# Designing a minibinder against a Talaromyces stress-response protein

The target is the stress-response A/B barrel domain-containing protein from Talaromyces sect. Islandici.

Target sequence: MPIYHIVLFKLKEGAASEDKLKELATQAKGLIGTVPGLISLEANKPLASTAAAAQGYNAGLVAVLENEEALAGYTEKANNPTATKWREELVTESLVYDLVA

Starting binder sequence: SRFAKLRRAKSQEEIERAAREILRDMGFTPKEADSVPFMHFGDDEESRKDYKRYVENLFKNQPEEIAEQARRKRQQ

A model of the two together, with the target as the first chain:
Amino acid sequence: MPIYHIVLFKLKEGAASEDKLKELATQAKGLIGTVPGLISLEANKPLASTAAAAQGYNAGLVAVLENEEALAGYTEKANNPTATKWREELVTESLVYDLVA
Amino acid sequence: SRFAKLRRAKSQEEIERAAREILRDMGFTPKEADSVPFMHFGDDEESRKDYKRYVENLFKNQPEEIAEQARRKRQQ
Repeated sequence: MPIYHIVLFKLKEGAASEDKLKELATQAKGLIGTVPGLISLEANKPLASTAAAAQGYNAGLVAVLENEEALAGYTEKANNPTATKWREELVTESLVYDLVA
Repeated sequence: SRFAKLRRAKSQEEIERAAREILRDMGFTPKEADSVPFMHFGDDEESRKDYKRYVENLFKNQPEEIAEQARRKRQQ
């Protein structure tokens, strides 16, 4: 049963440019093939036409994992020192929602 | 293979240097290759092993996206 790992972030105003977000998304996508069972990953800013409904969340990701074991392995790598420092410096709030498909 | 130096690397710095050589072998300039940012997984041996695997997979799966990052940094 695949898991859609959804994380929404509130990034500090002025702290994250579109270029920086794309850099972080590319680095996170590099985990595909490194983490067993990570099928796909997308990360971006909100779609502009519906961003007003995002309640202040201004960045997000969706990772698709084969199962809970894959999710645990992903979480371990996603908490590397670079990502931890990024979250500590730039993120004011996050929401994690793991949807089972 | 082009990943041989990467696999032999023993430090974060050696891993990143090997990765930048791969970019240069793909035809990017030294300035472009030097501009690519890499993550840091930790300083212990297991983290370095995992990071080498991550970098190799990054190039196997996303070579054009990495090159795009290098091009954007150059234009700044």

All structures and binding outcomes here are computed predictions, and none has been measured in an experiment.

## Step 1. Tyr54 to Thr and Glu65 to Leu

The starting binder, our current lead, cannot be placed reliably on the target, so its contacts are unknown. What happens if its Tyr54, in helix 4, becomes Thr and its Glu65, in helix 5, becomes Leu?

Prediction: The calculation disfavors the pair. Placement remains uncertain, leaving no contacts to explain why.

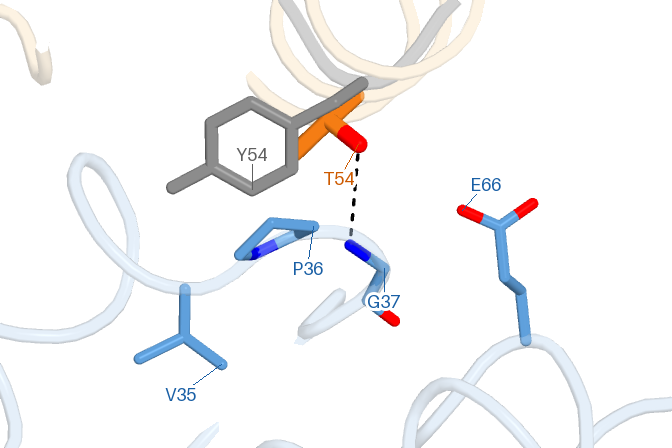
Tyr54 to Thr, with the old binder laid onto the new pose: old side chain gray, new one orange, and target Val35, Pro36, Gly37 and Glu66 blue. The close-ups each come from a single predicted structure, whose polar contacts are dashed; only those that persist from model to model count as bonds in the text.

## Step 2. Phe41 to Ala and Asp50 to Glu

Binder Phe41 lies in a loop and Asp50 in helix 4, neither with known partners. What comes of trimming the first to Ala and lengthening the second to Glu?

Prediction: These changes are predicted to destabilize the complex. There is still no dependable pose, and neither change can be singled out.

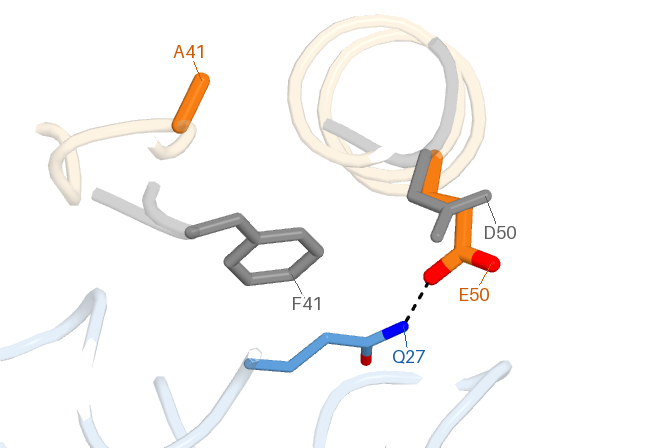
Phe41 to Ala and Asp50 to Glu near target Gln27, with the old binder laid onto the new pose.

## Step 3. His40 to Glu and Glu65 to Asp

With contacts still unknown, how does the binder fare when loop residue His40 becomes an acidic Glu and Glu65 shortens to Asp?

Prediction: This pair is disfavored too, with no settled pose to suggest a cause. The starting binder remains the current lead.

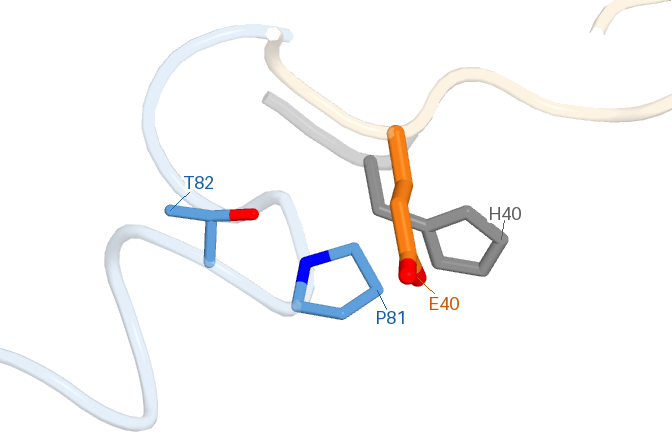
His40 to Glu, with target Pro81 and Thr82.

## Step 4. Gln62 to Phe

Binder Gln62 sits in the loop between helices 4 and 5, with no assignable contacts. What does an aromatic Phe do here?

Prediction: Phe62 is predicted to stabilize the complex and is carried forward. The binder now takes a defined pose, with the ring against target Lys29 and Ile32. Covering the isoleucine and the hydrocarbon stem of the lysine probably provides a nonpolar anchor.

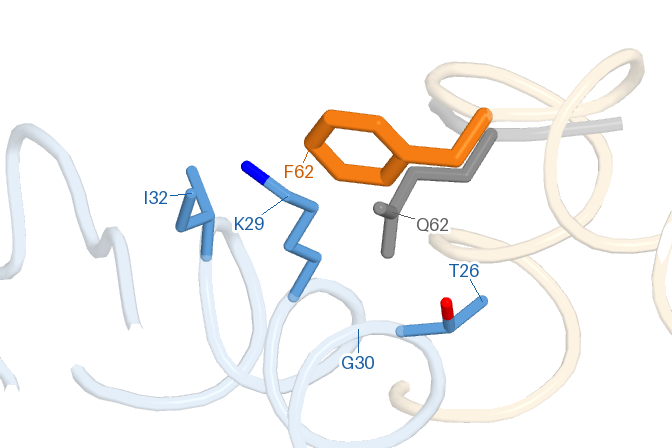
Gln62 to Phe, with target Thr26, Lys29, Gly30 and Ile32.

## Step 5. His40 to Gly and Arg53 to Leu

The backbone of binder His40 hydrogen-bonds to target Thr82, while Arg53, in helix 4, rests on target Thr34. What if they become Gly and Leu, respectively?

Prediction: The combination is disfavored. Both contacts survive, but binder Phe41 leaves target Leu31 and Asn80, and Tyr54 loses its hydrogen bond to target Gln27. New contacts from binder Pro37 to target Gln27, and from binder Gln69 to target Lys22 and Glu23, apparently do not compensate.

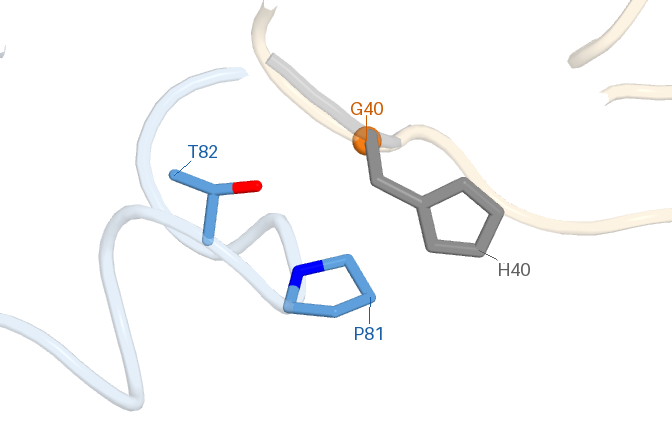
His40 to Gly, with target Pro81 and Thr82.

## Step 6. Leu58 to Asn

Binder Leu58, in helix 4, lies against target Gln27 and Gly30. How does Asn, similar in size but polar, compare?

Prediction: Asn58 is predicted to destabilize the complex greatly, and the pose becomes uncertain. Glycine leaves a flat patch on the target helix, which a nonpolar side chain probably covers better than a small amide.

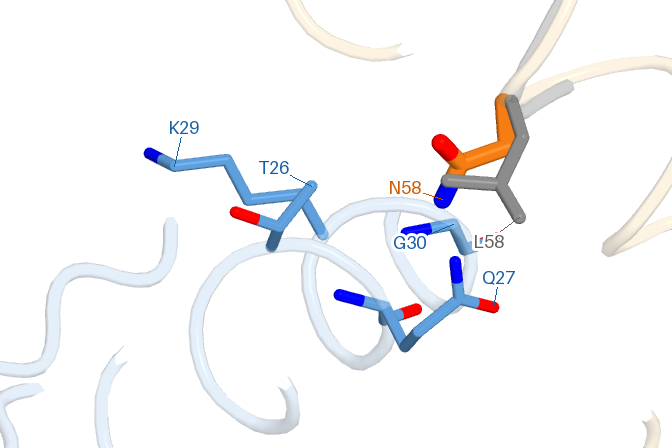
Leu58 to Asn, laid onto the earlier design's pose, with target Thr26, Gln27, Lys29 and Gly30.

## Step 7. Leu58 to Tyr

What if the same Leu58, touching target Gln27 and Gly30, becomes a larger, aromatic Tyr?

Prediction: The calculation disfavors this change. Tyr58 lies on target Thr26 and Gln27. Binder Gln69 shifts to target Glu23, giving up its contact with target Thr26 and its hydrogen bond to target Gln27. The ring may be competing with Gln69 for space.

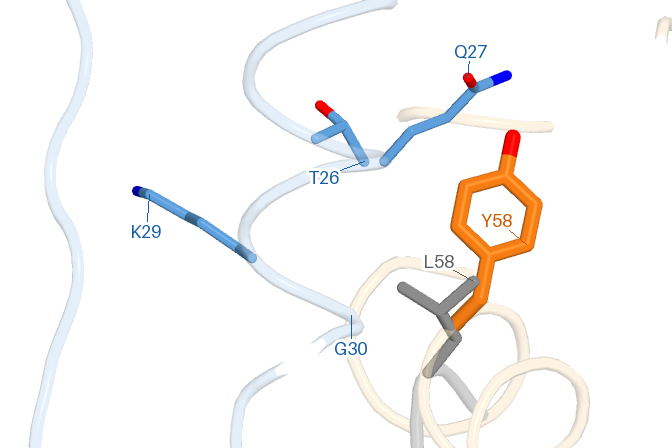
Leu58 to Tyr, with target Thr26, Gln27, Lys29 and Gly30.

## Step 8. His40 to Gly

Binder His40 bonds to target Thr82 through its backbone. What happens when Gly replaces it with no accompanying change?

Prediction: Gly40 is predicted to destabilize the complex, and the binder can no longer be placed reliably. Glycine may make the loop too flexible, although the pose survived when it was paired with Leu53 in step 5.

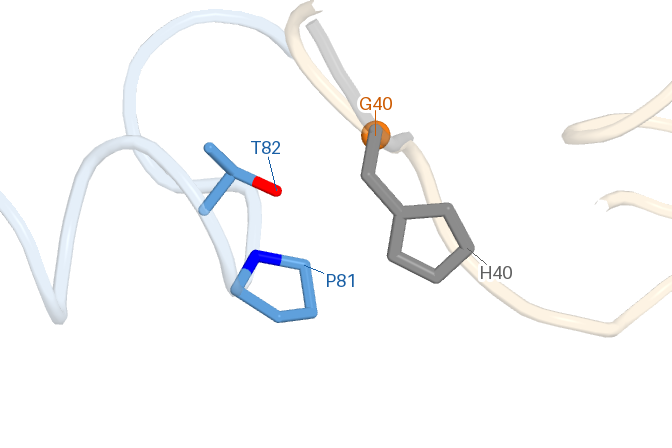
His40 to Gly, shown beside target Pro81 and Thr82.

## Step 9. His40 to Gly and Leu58 to Tyr

Binder His40 meets target Thr82, and Leu58 meets target Gln27 and Gly30. How do Gly40 and Tyr58 behave together?

Prediction: The pair is strongly disfavored and yields no trustworthy pose. Each change was disfavored alone, and their costs seem to accumulate.

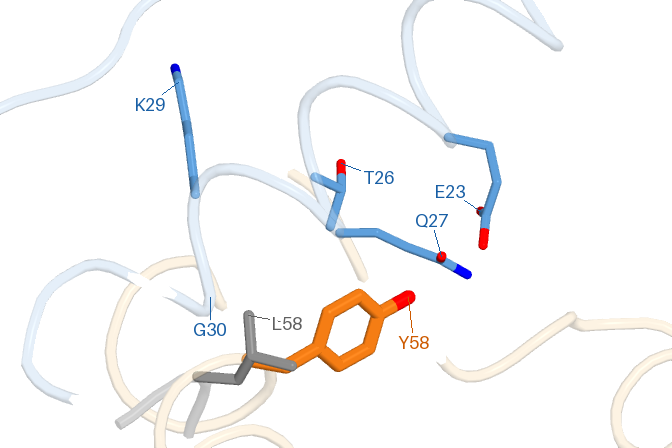
Leu58 to Tyr, with target Glu23, Thr26, Gln27, Lys29 and Gly30.

## Step 10. Leu58 to Tyr and Gln69 to Met

Binder Leu58 covers target Gln27 and Gly30. Gln69, in helix 5, touches target Thr26 and Gln27 and hydrogen-bonds to the latter. What follows from pairing Tyr58 with Met69?

Prediction: The pair is predicted to stabilize the complex greatly, and both changes enter the current lead. Tyr58 spans target Thr26, Gln27 and Gly30, while Met69 lies on target Glu23 and Thr26. Target Gly30 also gains a contact with binder Phe62 and a hydrogen bond between its backbone and binder Asn57. Binder Phe41, Arg53 and Tyr54 give up some contact.

Only Met69 separates this design from step 7, so it makes the difference when Tyr58 is present. Its flexible, nonpolar chain may fit beside the ring without needing a hydrogen-bond partner.

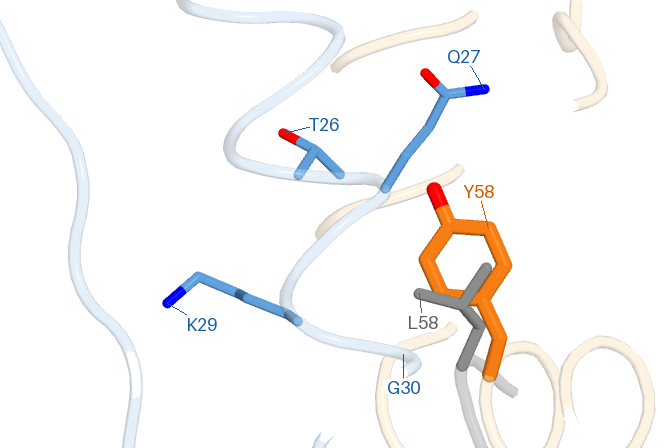
Leu58 to Tyr, shown beside target Thr26, Gln27, Lys29 and Gly30.

## Step 11. Gln12 to His

Binder Gln12, in helix 2, has no lasting contact with the target. What is the effect of His there?

Prediction: The calculation strongly disfavors it. His12 makes no steady contact either. Binder Phe41 trades target Asn80 for Leu31, while binder Pro37 and Met39 gain packing on target Gln27 and Ala28, respectively. These shifts do not explain so large a penalty.

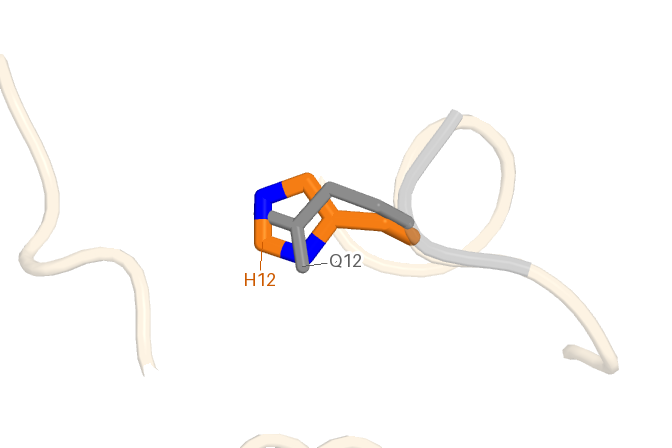
Gln12 to His, with no target residue close enough to draw.

## Step 12. Arg53 to Leu

In the current lead, Arg53 only grazes target Thr34. How does an uncharged Leu fare in its place?

Prediction: Leu53 is predicted to destabilize the complex. It settles against target Thr34, and binder Met39 and Phe41 reach target Leu31. However, Phe41 leaves target Lys77, and hydrogen bonds vanish from binder Pro37 to target Gln27 and from binder Asn57 to target Gly30. Those losses may outweigh the added packing.

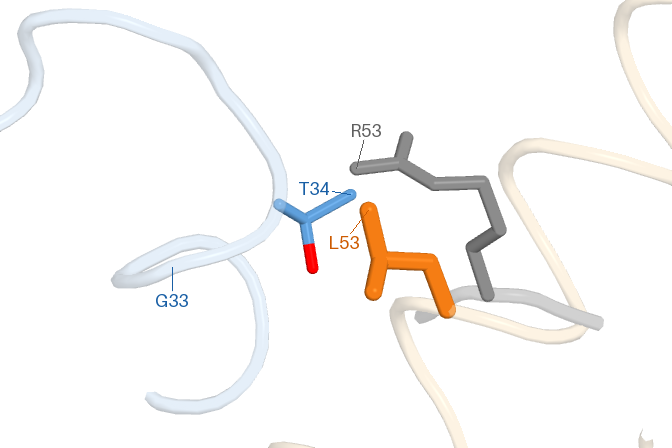
Arg53 to Leu, with target Gly33 and Thr34.

## Step 13. His40 to Ile

Binder His40 still bonds through its backbone to target Thr82. What does a branched, nonpolar Ile do here?

Prediction: Ile40 is disfavored. It keeps the bond and touches target Pro81, and binder Glu65 gains a salt bridge to target Lys29, so the contacts do not account for the result. With Glu and Gly also appearing in disfavored designs, histidine may suit this loop's shape.

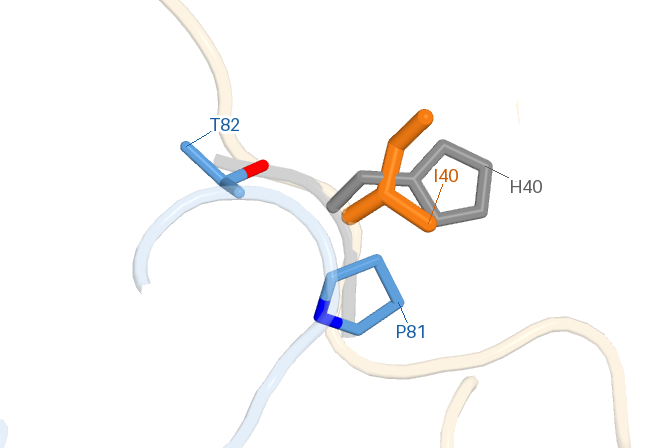
His40 to Ile, with target Pro81 and Thr82.

## Step 14. Met39 to Thr

Met39, in the same binder loop, reaches both target Gln27 and Thr82. What if it becomes a shorter Thr?

Prediction: A large destabilization of the complex is predicted. Thr39 touches only target Thr82, suggesting that methionine's length is needed to bridge the two target helices.

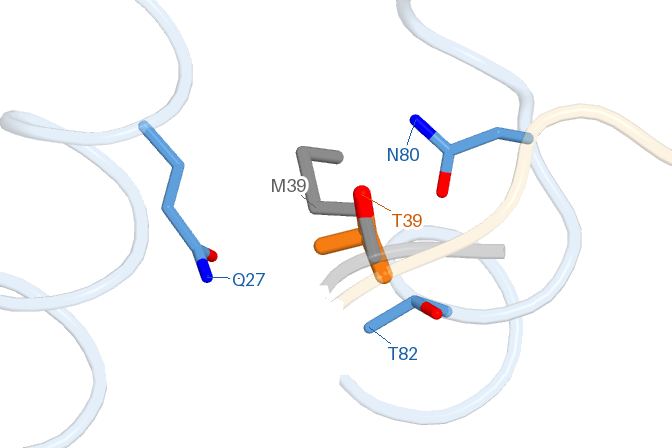
Met39 to Thr, with target Gln27, Asn80 and Thr82.

## Step 15. Ile66 to Gln

Binder Ile66, in helix 5, makes no consistent target contact. How does a polar Gln compare?

Prediction: Gln66 is strongly disfavored, and the pose becomes unreliable. No lost target contact explains this. Isoleucine may instead support the binder's own fold, holding its contact residues in position.

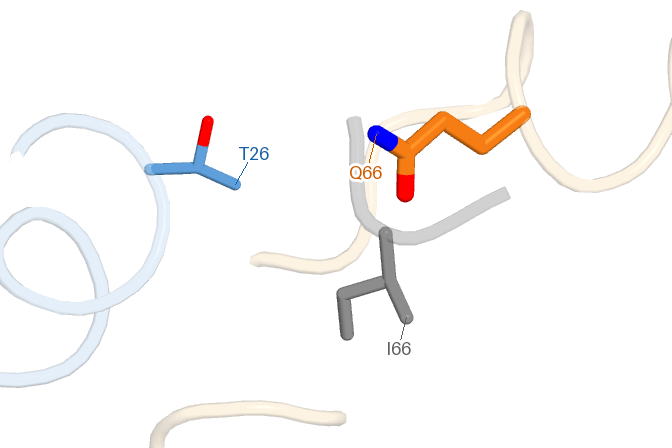
Ile66 to Gln, laid onto the earlier design's pose, with target Thr26.

## Step 16. Met39 to Ser and Arg72 to Asn

Binder Met39 touches target Gln27 and Thr82, and Arg72, in helix 5, hydrogen-bonds to the backbone of target Asp19. What happens when they become Ser and Asn, respectively?

Prediction: Together they are predicted to destabilize the complex severely, leaving no dependable pose. Lost reach at position 39 would agree with step 14, but the two effects cannot be separated.

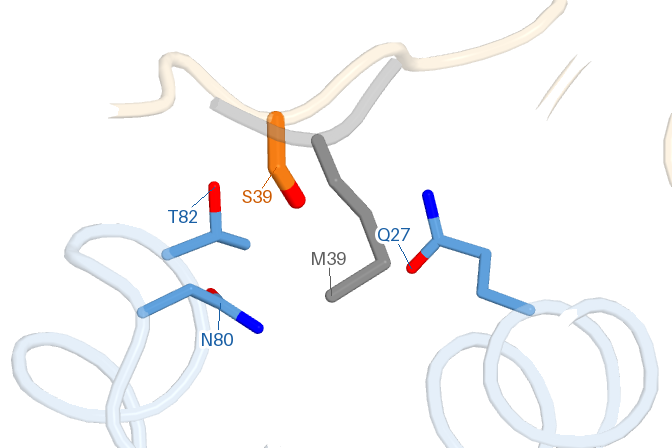
Met39 to Ser, laid onto the earlier design's pose, with target Gln27, Asn80 and Thr82.

## Step 17. Arg53 to Glu

Binder Arg53 makes only glancing contact with target Thr34. What does reversing its charge with Glu do?

Prediction: The calculation disfavors Glu53, which brushes target Thr34 just as lightly. The contacts offer no explanation. Since Leu was also disfavored, arginine's charge or length may help indirectly.

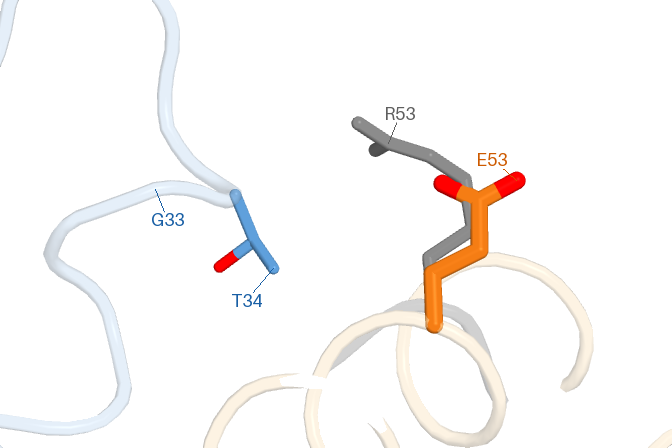
Arg53 to Glu, with target Gly33 and Thr34.

## Step 18. Tyr51 to Gln

Binder Tyr51, in helix 4, has no regular partner on the target. What results from replacing it with Gln?

Prediction: Gln51 is strongly favored by the calculation and is kept. It has no steady target contact itself, but the binder's loop engages target Gln27 differently. The backbones of binder Phe38 and Met39 now hydrogen-bond to that residue, while Pro37 exchanges its backbone bond for packing. Removing the bulky ring may let the loop settle more closely.

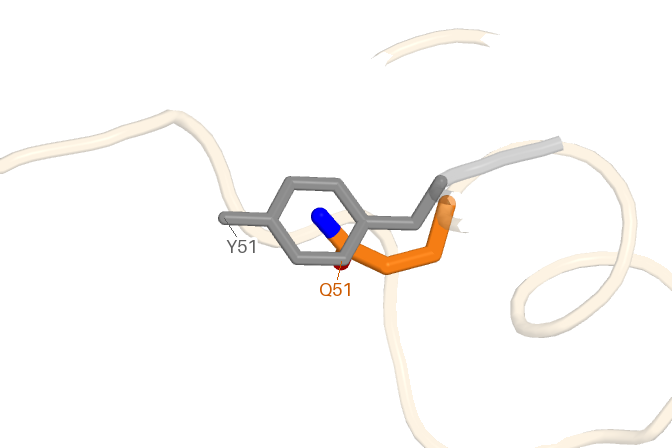
Tyr51 to Gln, with no target residue close enough to draw.

## The final design

The design from step 18 is the best overall, carrying Tyr51 to Gln, Leu58 to Tyr, Gln62 to Phe and Gln69 to Met. The calculation strongly favors it over the start and models its interface with confidence.

Final sequence: SRFAKLRRAKSQEEIERAAREILRDMGFTPKEADSVPFMHFGDDEESRKDQKRYVENYFKNFPEEIAEMARRKRQQ

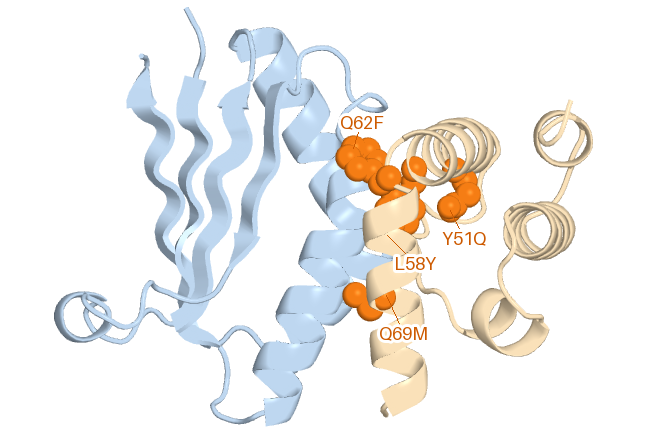
The final complex, with the target pale blue, the binder pale orange and side chains that differ from the start as orange spheres.

## What this target wants from a binder

The predictions favor large, mostly nonpolar side chains along the target surface from Lys22 to Ile32. Binder Phe62 covers target Lys29, Gly30 and Ile32, Tyr58 covers target Thr26, Gln27 and Gly30, and Met69 covers target Lys22, Glu23 and Thr26. Tyr58 is favored only alongside Met69. At binder position 39, a long Met links target Gln27, Ala28 and Leu31 to target Thr82.

Polar contacts complete the modelled interface. The binder's loop backbone bonds to target Gln27 and Thr82, and its Tyr54 and Asn57 bond to the target backbone. Binder Asp50, Glu68, Arg72 and Lys73 form salt bridges with target Lys77, Lys22, Asp19 and Glu23, respectively, though no step isolates their value.

The calculations argue against small polar residues at binder positions 39 and 58, and against the replacements tried for His40 and Arg53, even those that add contacts. Positions without steady target contact matter too: the predictions favor keeping Gln12 and Ile66, and prefer Gln to Tyr at position 51.